Mutating a nanobody against a VapB-type antitoxin

The surface this nanobody covers on its target, a VapB-type antitoxin from Acidilobales, is mostly helical. Aromatic and aliphatic side chains share the helices with a lysine, and a short loop carries a glutamate.

Target sequence: MSNKVKVRSKEIEINDEVLLKIRKYANTEMTLDELAKELNLEGWEEAYEFVKKVPAWLLRSYSQRLVH

Starting binder sequence: EVQLVESGGGLVEAGGSLRLSCVASGLTLSRYDVAWFRQVPGQEREFVSHIDPHDGSTYYADSVKGRFTISRDNAKNAMYLQMNELKPDDTAVYYCAAGNVIGNLYYVPEAYKFWGQGTQVTVSS

Predicted structure:
Amino acid sequence: MSNKVKVRSKEIEINDEVLLKIRKYANTEMTLDELAKELNLEGWEEAYEFVKKVPAWLLRSYSQRLVH
Amino acid sequence: EVQLVESGGGLVEAGGSLRLSCVASGLTLSRYDVAWFRQVPGQEREFVSHIDPHDGSTYYADSVKGRFTISRDNAKNAMYLQMNELKPDDTAVYYCAAGNVIGNLYYVPEAYKFWGQGTQVTVSS
């Protein structure tokens, strides 16, 4: 199980702060541009790659959190 | 204000075709995951089709593969569902949906923030 996601040449650790940003993105109309700024990524394209690579263990836990 | 408005539903004989449209206002569809769902009264919403906003790849429920085609027109801020070879089992209210999908959760209704009001499709035998 890995708490890190690679985007291009960058590596993003998924800690509690990042999890809150992912949850905000999923549950609001937050744009990929805004998420990129939150994660210090270069543009919406990098944020998009990040959200597509979210680990499977996080997806399972996250599905439960979507209800709340 | 965000609105998704479906149109193109109606009554059609089995074997026939319909084209559904979804026009958005208040958001730019090309920036979101967009999908069609359908629902029969008393049942949960069923995934029909999805377009990935980044690479434009499309996904279909097994029950509609080869018969339905999802597409979009970014200039018109619209999404479409071409439904061919319609069967009575395709009878449902069809919903347009948009949202911020994480990972591979494109088939889960809860992943979509914005929904249209639905358009009825009725397929007679």
């Amino acid at each position: 199980m890995s708490n890190k996601v690679k985007v291009r040449s960058k590596e993003i650790e998924i800690n509690d702060e990042v999890l809150l940003k992912i949850r905000k993105y999923a549950n609001t109309e937050m744009t990929l541009d805004e998420l990129a700024k939150e994660l210090n990524l270069e543009g919406w394209e990098e944020a998009y790659e990040f959200v597509k690579k979210v680990p499977a263990w996080l997806l399972r836990s996250y599905s439960q959190r979507l209800v709340h | 204000e965000v609105q998704l408005v479906e149109s193109g539903g109606g009554l059609v004989e089995a074997g026939g075709s319909l084209r559904l449209s979804c026009v958005a206002s208040g958001l730019t569809l090309s920036r979101y995951d967009v999908a069609w769902f359908r629902q029969v009264p008393g049942q949960e919403r069923e995934f029909v089709s999805h377009i990935d906003p980044h690479d434009g790849s499309t996904y279909y429920a097994d029950s509609v593969k080869g018969r339905f085609t999802i597409s979009r027109d970014n200039a018109k801020n619209a999404m479409y569902l071409q439904m061919n070879e319609l069967k009575p089992d395709d009878t449902a209210v069809y919903y347009c949906a948009a949202g911020n999908v994480i990972g591979n959760l494109y088939y889960v209704p809860e992943a979509y923030k914005f929904w249209g009001q639905g358009t009825q499709v009725t397929v007679s035998s």

Every structure and outcome here is a computed prediction, untested by experiment. Residues are numbered sequentially along each chain, without an antibody numbering scheme. Each step mutates the reference, meaning the best binder so far, and "position" always refers to the binder.

Q: Step 1 makes N to R at position 100 and A to S at position 111, both in CDR3. N100 hydrogen-bonds to the backbone of target Y25, T28 and M30, and also packs against and hydrogen-bonds to the Y25 side chain. A111 grazes target L66. Is the binder predicted to bind better?

A: Yes, better, and this becomes the reference. R100 keeps the backbone bonds, loses the side-chain bond and lies against target Y25 and A26, while S111 has no lasting contact. The wider packing may help, though neither mutation is tested alone.

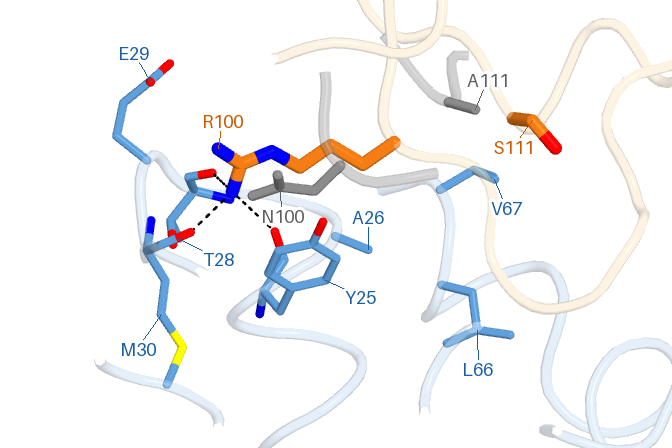
N to R at position 100 and A to S at position 111 near target Y25, A26 and L66, with old side chains gray, new ones orange and target residues blue. In every panel, a dashed line is a polar contact in that particular model; the discussion ignores those that don't recur across predictions.

Q: Step 2 makes G to R at position 103 and L to R at position 105. In CDR3, G103 forms a backbone-to-backbone hydrogen bond with target V51, and L105 rests on target L59. How does the variant stack up against the reference?

A: Far behind it in predicted binding, so the reference stays. The binder cannot be placed reliably. Glycine may allow a close backbone approach that arginine obstructs, and a charge seems ill suited to target L59.

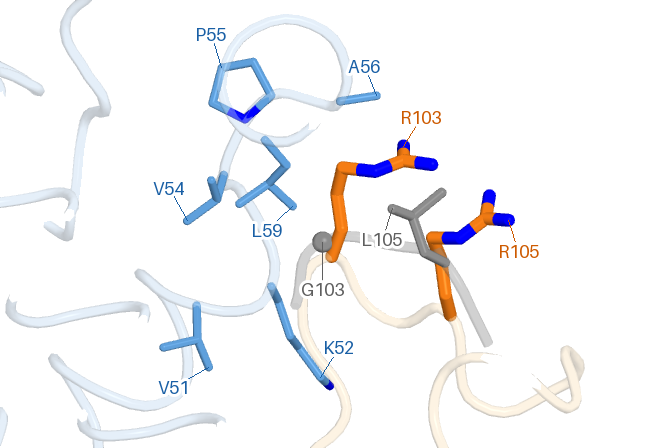
G to R at position 103 and L to R at position 105, with target V51 and L59.

Q: Step 3 makes R to Y at position 100 and G to R at position 103. R100 holds the backbone of target Y25, T28 and M30, and G103 that of V51. Is this harmful or helpful?

A: Very harmful, apparently, and the pair is dropped. No dependable binding arrangement is predicted, perhaps because both backbone attachments are disturbed at once.

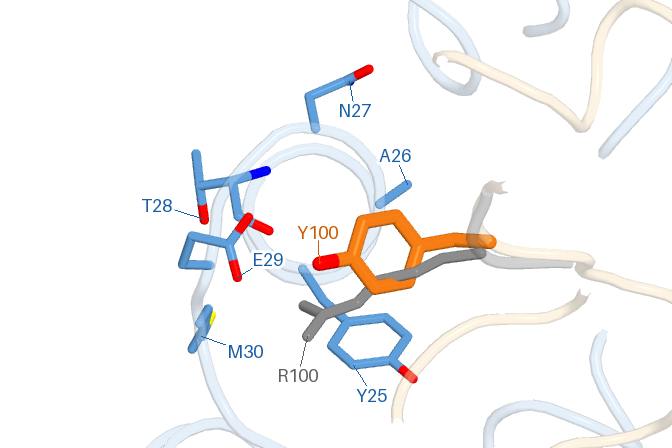
R to Y at position 100, with the variant laid onto the earlier design's pose beside target Y25, T28 and M30.

Q: Step 4 makes D to S at position 52 and L to G at position 105. D52, in CDR2, packs against and hydrogen-bonds to target Y48 and forms a salt bridge with K52. L105 touches target L59. Is this likely to hurt the interaction?

A: Yes, it is predicted to hurt, and the reference stands. S52 keeps the Y48 contacts without the salt bridge, G105 has no stable partner, and the binder shifts. Losing the charge pair, the leucine's nonpolar contact or both could be responsible.

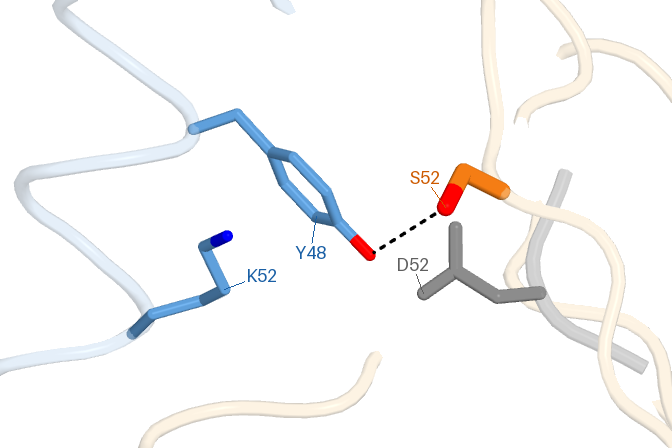
D to S at position 52, with target Y48 and K52.

Q: Step 5 makes R to E at position 100 and G to T at position 103. R100 bonds to the target backbone at Y25, T28 and M30, and G103 at V51. Does this favor or disfavor binding?

A: It strongly disfavors predicted binding and is set aside. The complex is too uncertain to yield contacts. Plausibly, glutamate's side chain cannot donate hydrogen bonds to backbone carbonyls, and branched threonine crowds target V51.

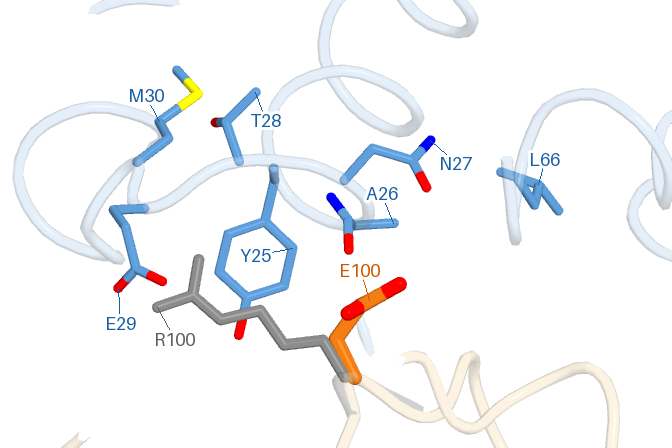
R to E at position 100, with the variant laid onto the earlier design's pose near target Y25, E29 and M30.

Q: Step 6 makes H to F at position 54 and V to P at position 101. H54, in CDR2, sits against target L32, W44 and Y48, while V101, in CDR3, only brushes V51. Should this count as a gain-of-binding variant?

A: No, it loses predicted binding and is not kept. F54 meets the same residues and P101 still brushes target V51, so the contacts do not explain the loss. Proline might constrain CDR3 unfavorably.

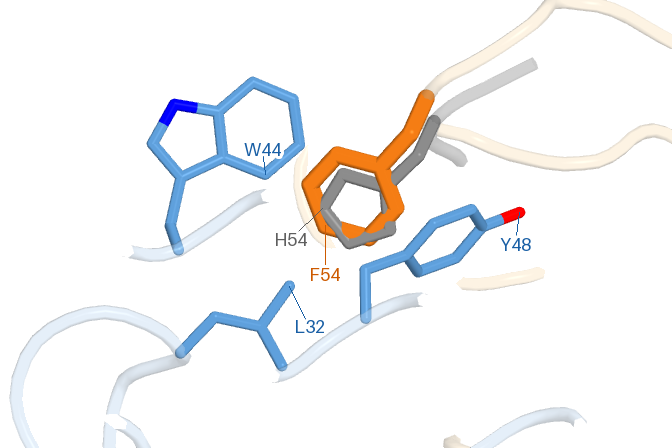
H to F at position 54, with target L32, W44 and Y48.

Q: Step 7 makes Y to N at position 32 and G to R at position 103. Y32, in CDR1, hydrogen-bonds to target E29, and G103 to the backbone of target V51. Does the binder bind better?

A: No, it is predicted to bind far worse, and the reference holds. No trustworthy placement emerges. Every replacement of G103 has ended this way, suggesting little room for a side chain, although each came with another mutation.

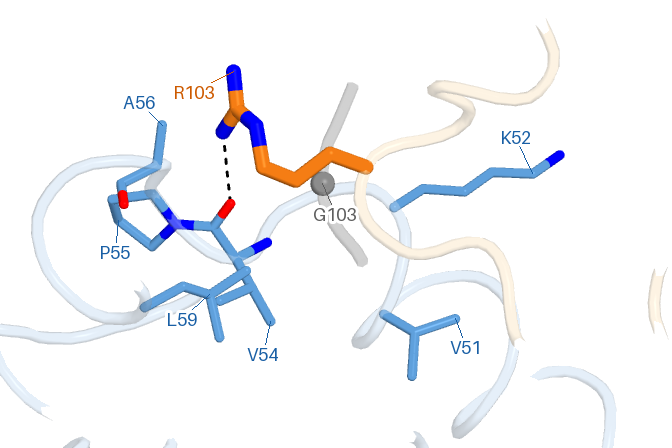
G to R at position 103, with target V51, K52 and V54.

Q: Step 8 makes D to R at position 52 and K to R at position 113. D52 engages target Y48 and K52, and K113, in CDR3, hydrogen-bonds to the backbone of target N27. How does this compare with the reference?

A: Far ahead of it in the prediction, and both mutations carry forward. R52 lies along target K52, binder P53 now meets target Y48, and R113 packs against target N27 and forms a salt bridge with E29. That new charge pair may contribute. Any benefit from setting arginine beside a lysine is harder to explain.

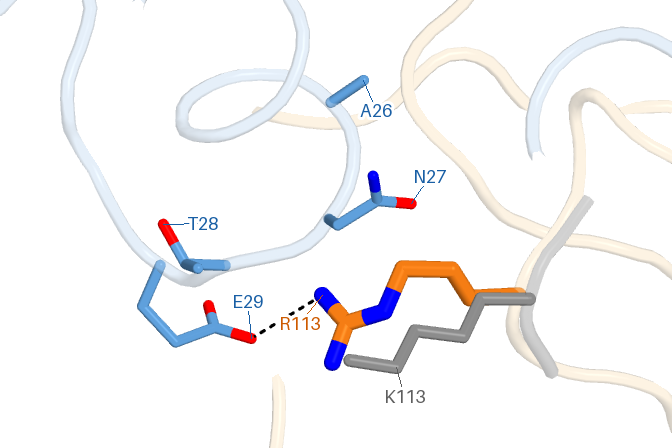
K to R at position 113, with target N27 and E29.

Q: Step 9 makes R to D at position 52 and H to F at position 54. R52 leans on target K52, and H54 on target L32, W44 and Y48. Is this harmful or helpful?

A: Harmful, by the prediction, so neither is kept. D52 regains its contacts with target Y48 and its salt bridge to K52, and F54 keeps histidine's partners. The contacts offer no clear cause, and restoring a salt bridge evidently need not improve a design.

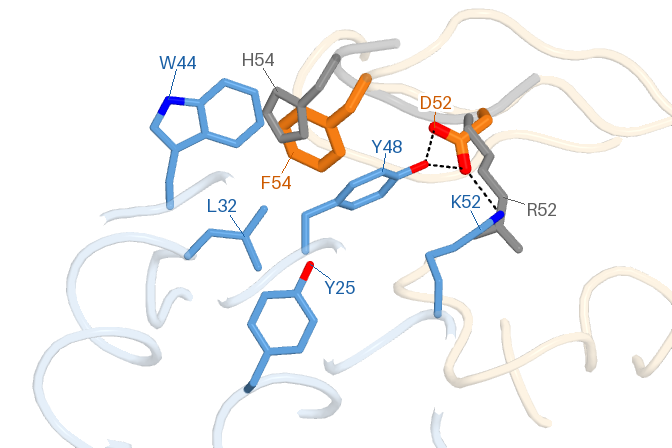
R to D at position 52 and H to F at position 54, with target W44, Y48 and K52.

Q: Step 10 makes R to M at position 52 and D to Q at position 55. Both old residues meet target K52, R52 by packing and D55 through a salt bridge. Is this likely to hurt the interaction?

A: Yes, weaker binding is expected, and the reference is unchanged. M52 rests on target Y48, Q55 hardly reaches W44, and binder H54 leaves target L32 and Y48. Giving up both contacts with K52 may loosen CDR2.

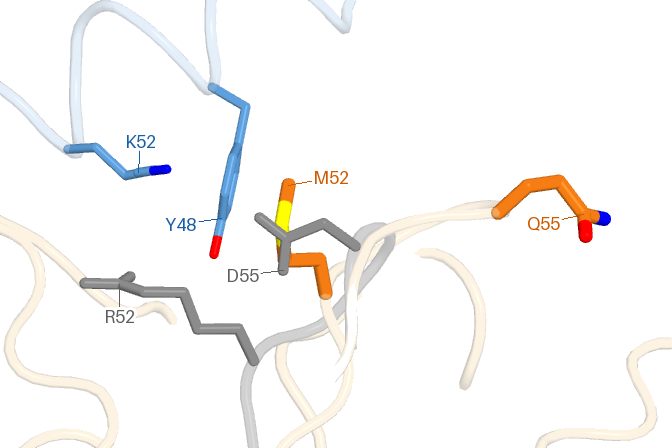
R to M at position 52 and D to Q at position 55, with target Y48 and K52.

Q: Step 11 makes Y to D at position 32 and R to S at position 100. Y32 hydrogen-bonds to target E29, and R100 to the backbone around it. Does this favor or disfavor binding?

A: It heavily disfavors computed binding and is discarded. The binder has no credible placement. Aspartate may repel target E29, and serine may be too short to span the backbone sites.

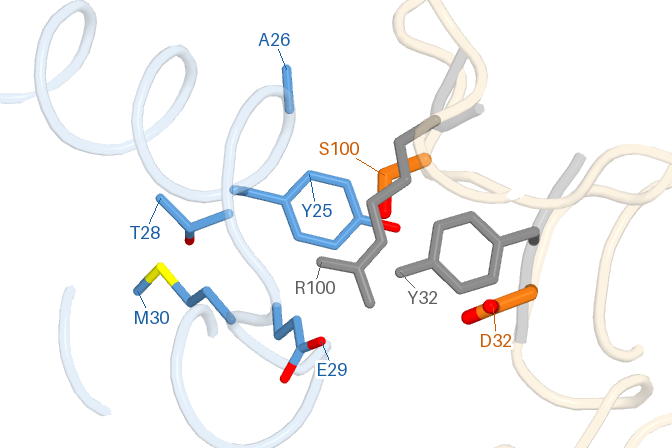
Y to D at position 32 and R to S at position 100, with target Y25, E29 and M30.

Q: Step 12 makes I to F at position 102 and R to K at position 113. I102, in CDR3, nestles among target I22, Y25, A26, V54 and L59, while R113 contacts target N27 and E29. Is this a gain-of-binding variant?

A: No, it loses modelled binding, and the reference remains. F102 adds target V51 to its partners, but K113 lacks the E29 salt bridge and scarcely meets N27. The binder shifts, shedding CDR2 contacts while gaining some through CDR1. Either the bulkier ring or the lost bridge could be the cause.

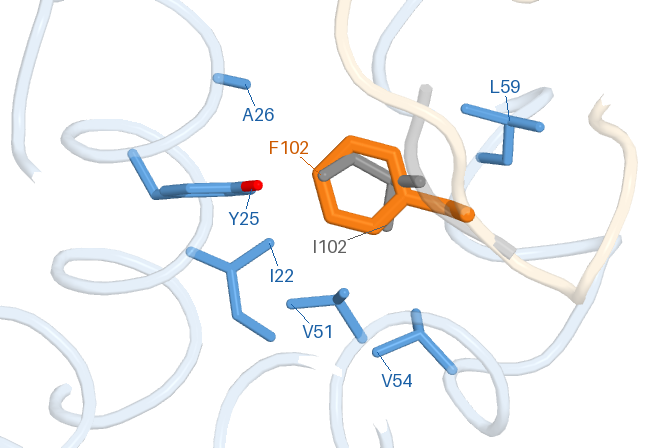
I to F at position 102, with target I22, Y25, V51 and L59.

Q: Step 13 makes R to E at position 52 and R to N at position 100. R52 touches target K52, and R100 adds packing against target Y25 and A26 to its backbone bonds. Does the binder bind better?

A: No, far worse in the prediction, so the pair is dropped. E52 bonds to target Y48 and pairs with K52, which loses its bridge to binder D55. N100 keeps the backbone bonds but misses target A26. The variant seems to trade one salt bridge for another while losing useful packing.

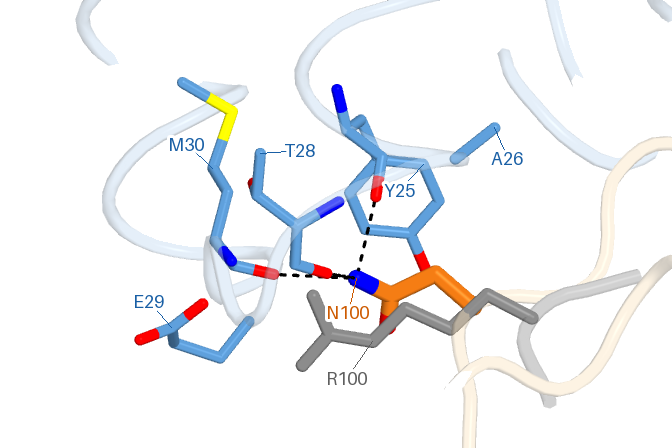
R to N at position 100, with target Y25, A26 and M30.

Q: Step 14 makes R to N at position 100 and F to Y at position 114. R100 grips the target backbone and covers Y25 and A26, while F114, in CDR3, skims target E29. How does this stack up against the reference?

A: Far behind it on predicted binding, and it is not adopted. Y114 packs against and hydrogen-bonds to target E29, but binder Y32 loses its bond there. N100 again misses target A26. Together with steps 1 and 13, this suggests arginine offers more than backbone bonds.

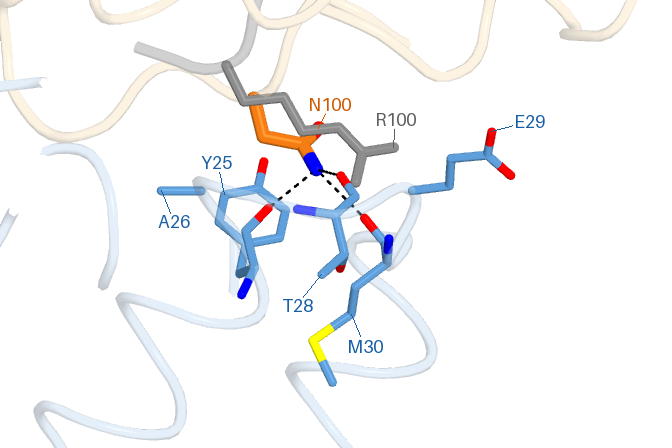
R to N at position 100, with target A26, T28 and E29.

Q: Step 15 makes Y to K at position 32 and H to F at position 54. Y32 hydrogen-bonds to target E29, and H54 lies against target L32, W44 and Y48. Is this harmful or helpful?

A: Helpful, according to the prediction, and this becomes the reference. K32 forms a salt bridge with target E29, and F54 keeps the same nonpolar neighbors. Since F54 also appears in the losing steps 6 and 9, lysine is a plausible contributor, but no variant separates the two.

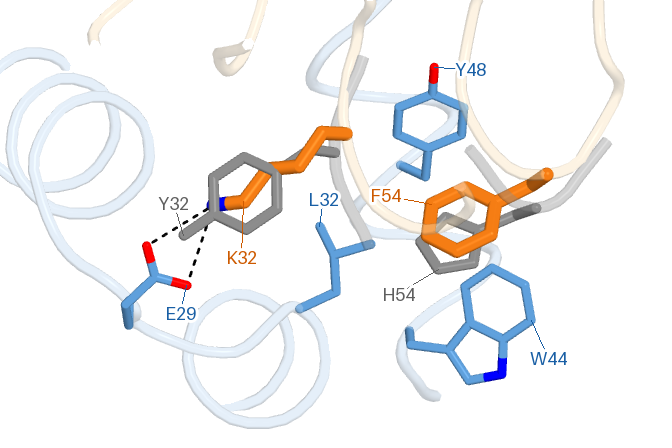
Y to K at position 32 and H to F at position 54, with target E29, L32, W44 and Y48.

Q: Step 16 makes F to L at position 54 and R to I at position 100. F54 covers target L32, W44 and Y48. R100 bonds to the target backbone and touches Y25, A26 and E29. Is this likely to hurt the interaction?

A: Yes, it is predicted to hurt greatly, and the reference stays. The binder shifts, with L54 against target W44, E45 and Y48, and I100 against target Y25, L32 and Y48. The backbone bonds from position 100 vanish, as does binder K32's salt bridge. Isoleucine's side chain cannot hydrogen-bond, which probably releases the target loop.

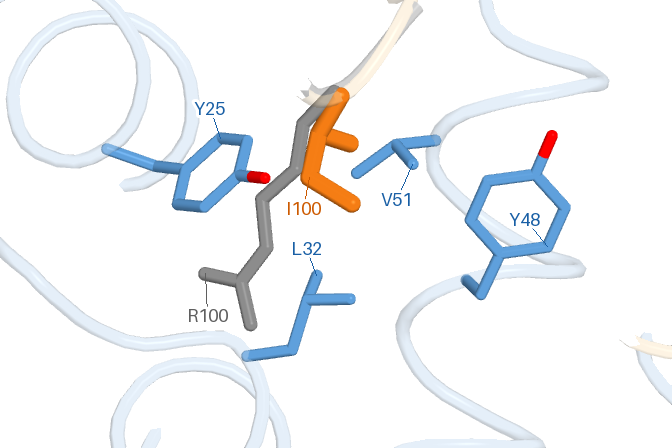
R to I at position 100, with the old binder laid onto the new pose near target Y25, L32 and Y48.

The best design overall comes from step 15. It carries K32, R52, F54, R100, S111 and R113, has a confidently modelled interface, and is predicted to bind far better than the start.

Final binder sequence: EVQLVESGGGLVEAGGSLRLSCVASGLTLSRKDVAWFRQVPGQEREFVSHIRPFDGSTYYADSVKGRFTISRDNAKNAMYLQMNELKPDDTAVYYCAAGRVIGNLYYVPESYRFWGQGTQVTVSS

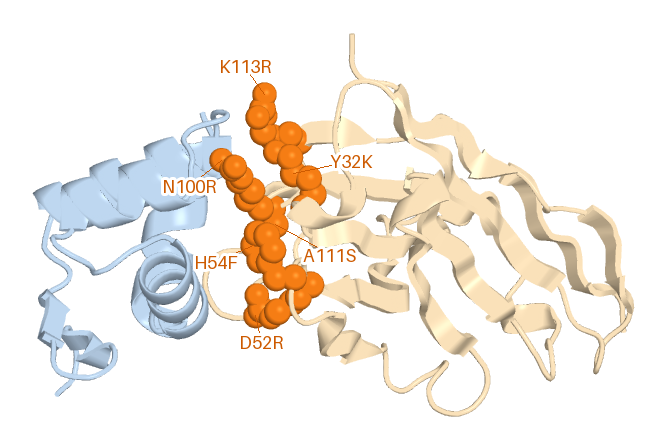
The whole final complex, with the target pale blue, the binder pale orange and side chains that differ from the start as orange spheres.

The predictions favor a binder anchored through CDR3. That means arginine at position 100 for the backbone of target Y25, T28 and M30, isoleucine at position 102 for the nonpolar patch around target I22 and V54, glycine at position 103 against target V51, and leucine at position 105 on target L59. They also favor positive side chains at positions 32 and 113 to pair with target E29. In CDR2, they favor R52 and D55 beside target K52, and a ring at position 54 over target L32, W44 and Y48.

Because mutations come in pairs, these individual preferences are inferences. The predictions weigh most heavily against replacing binder G103 or R100, including in variants that bring an acid near target E29. They also discourage proline at position 101, extra bulk at position 102, and trading away R52.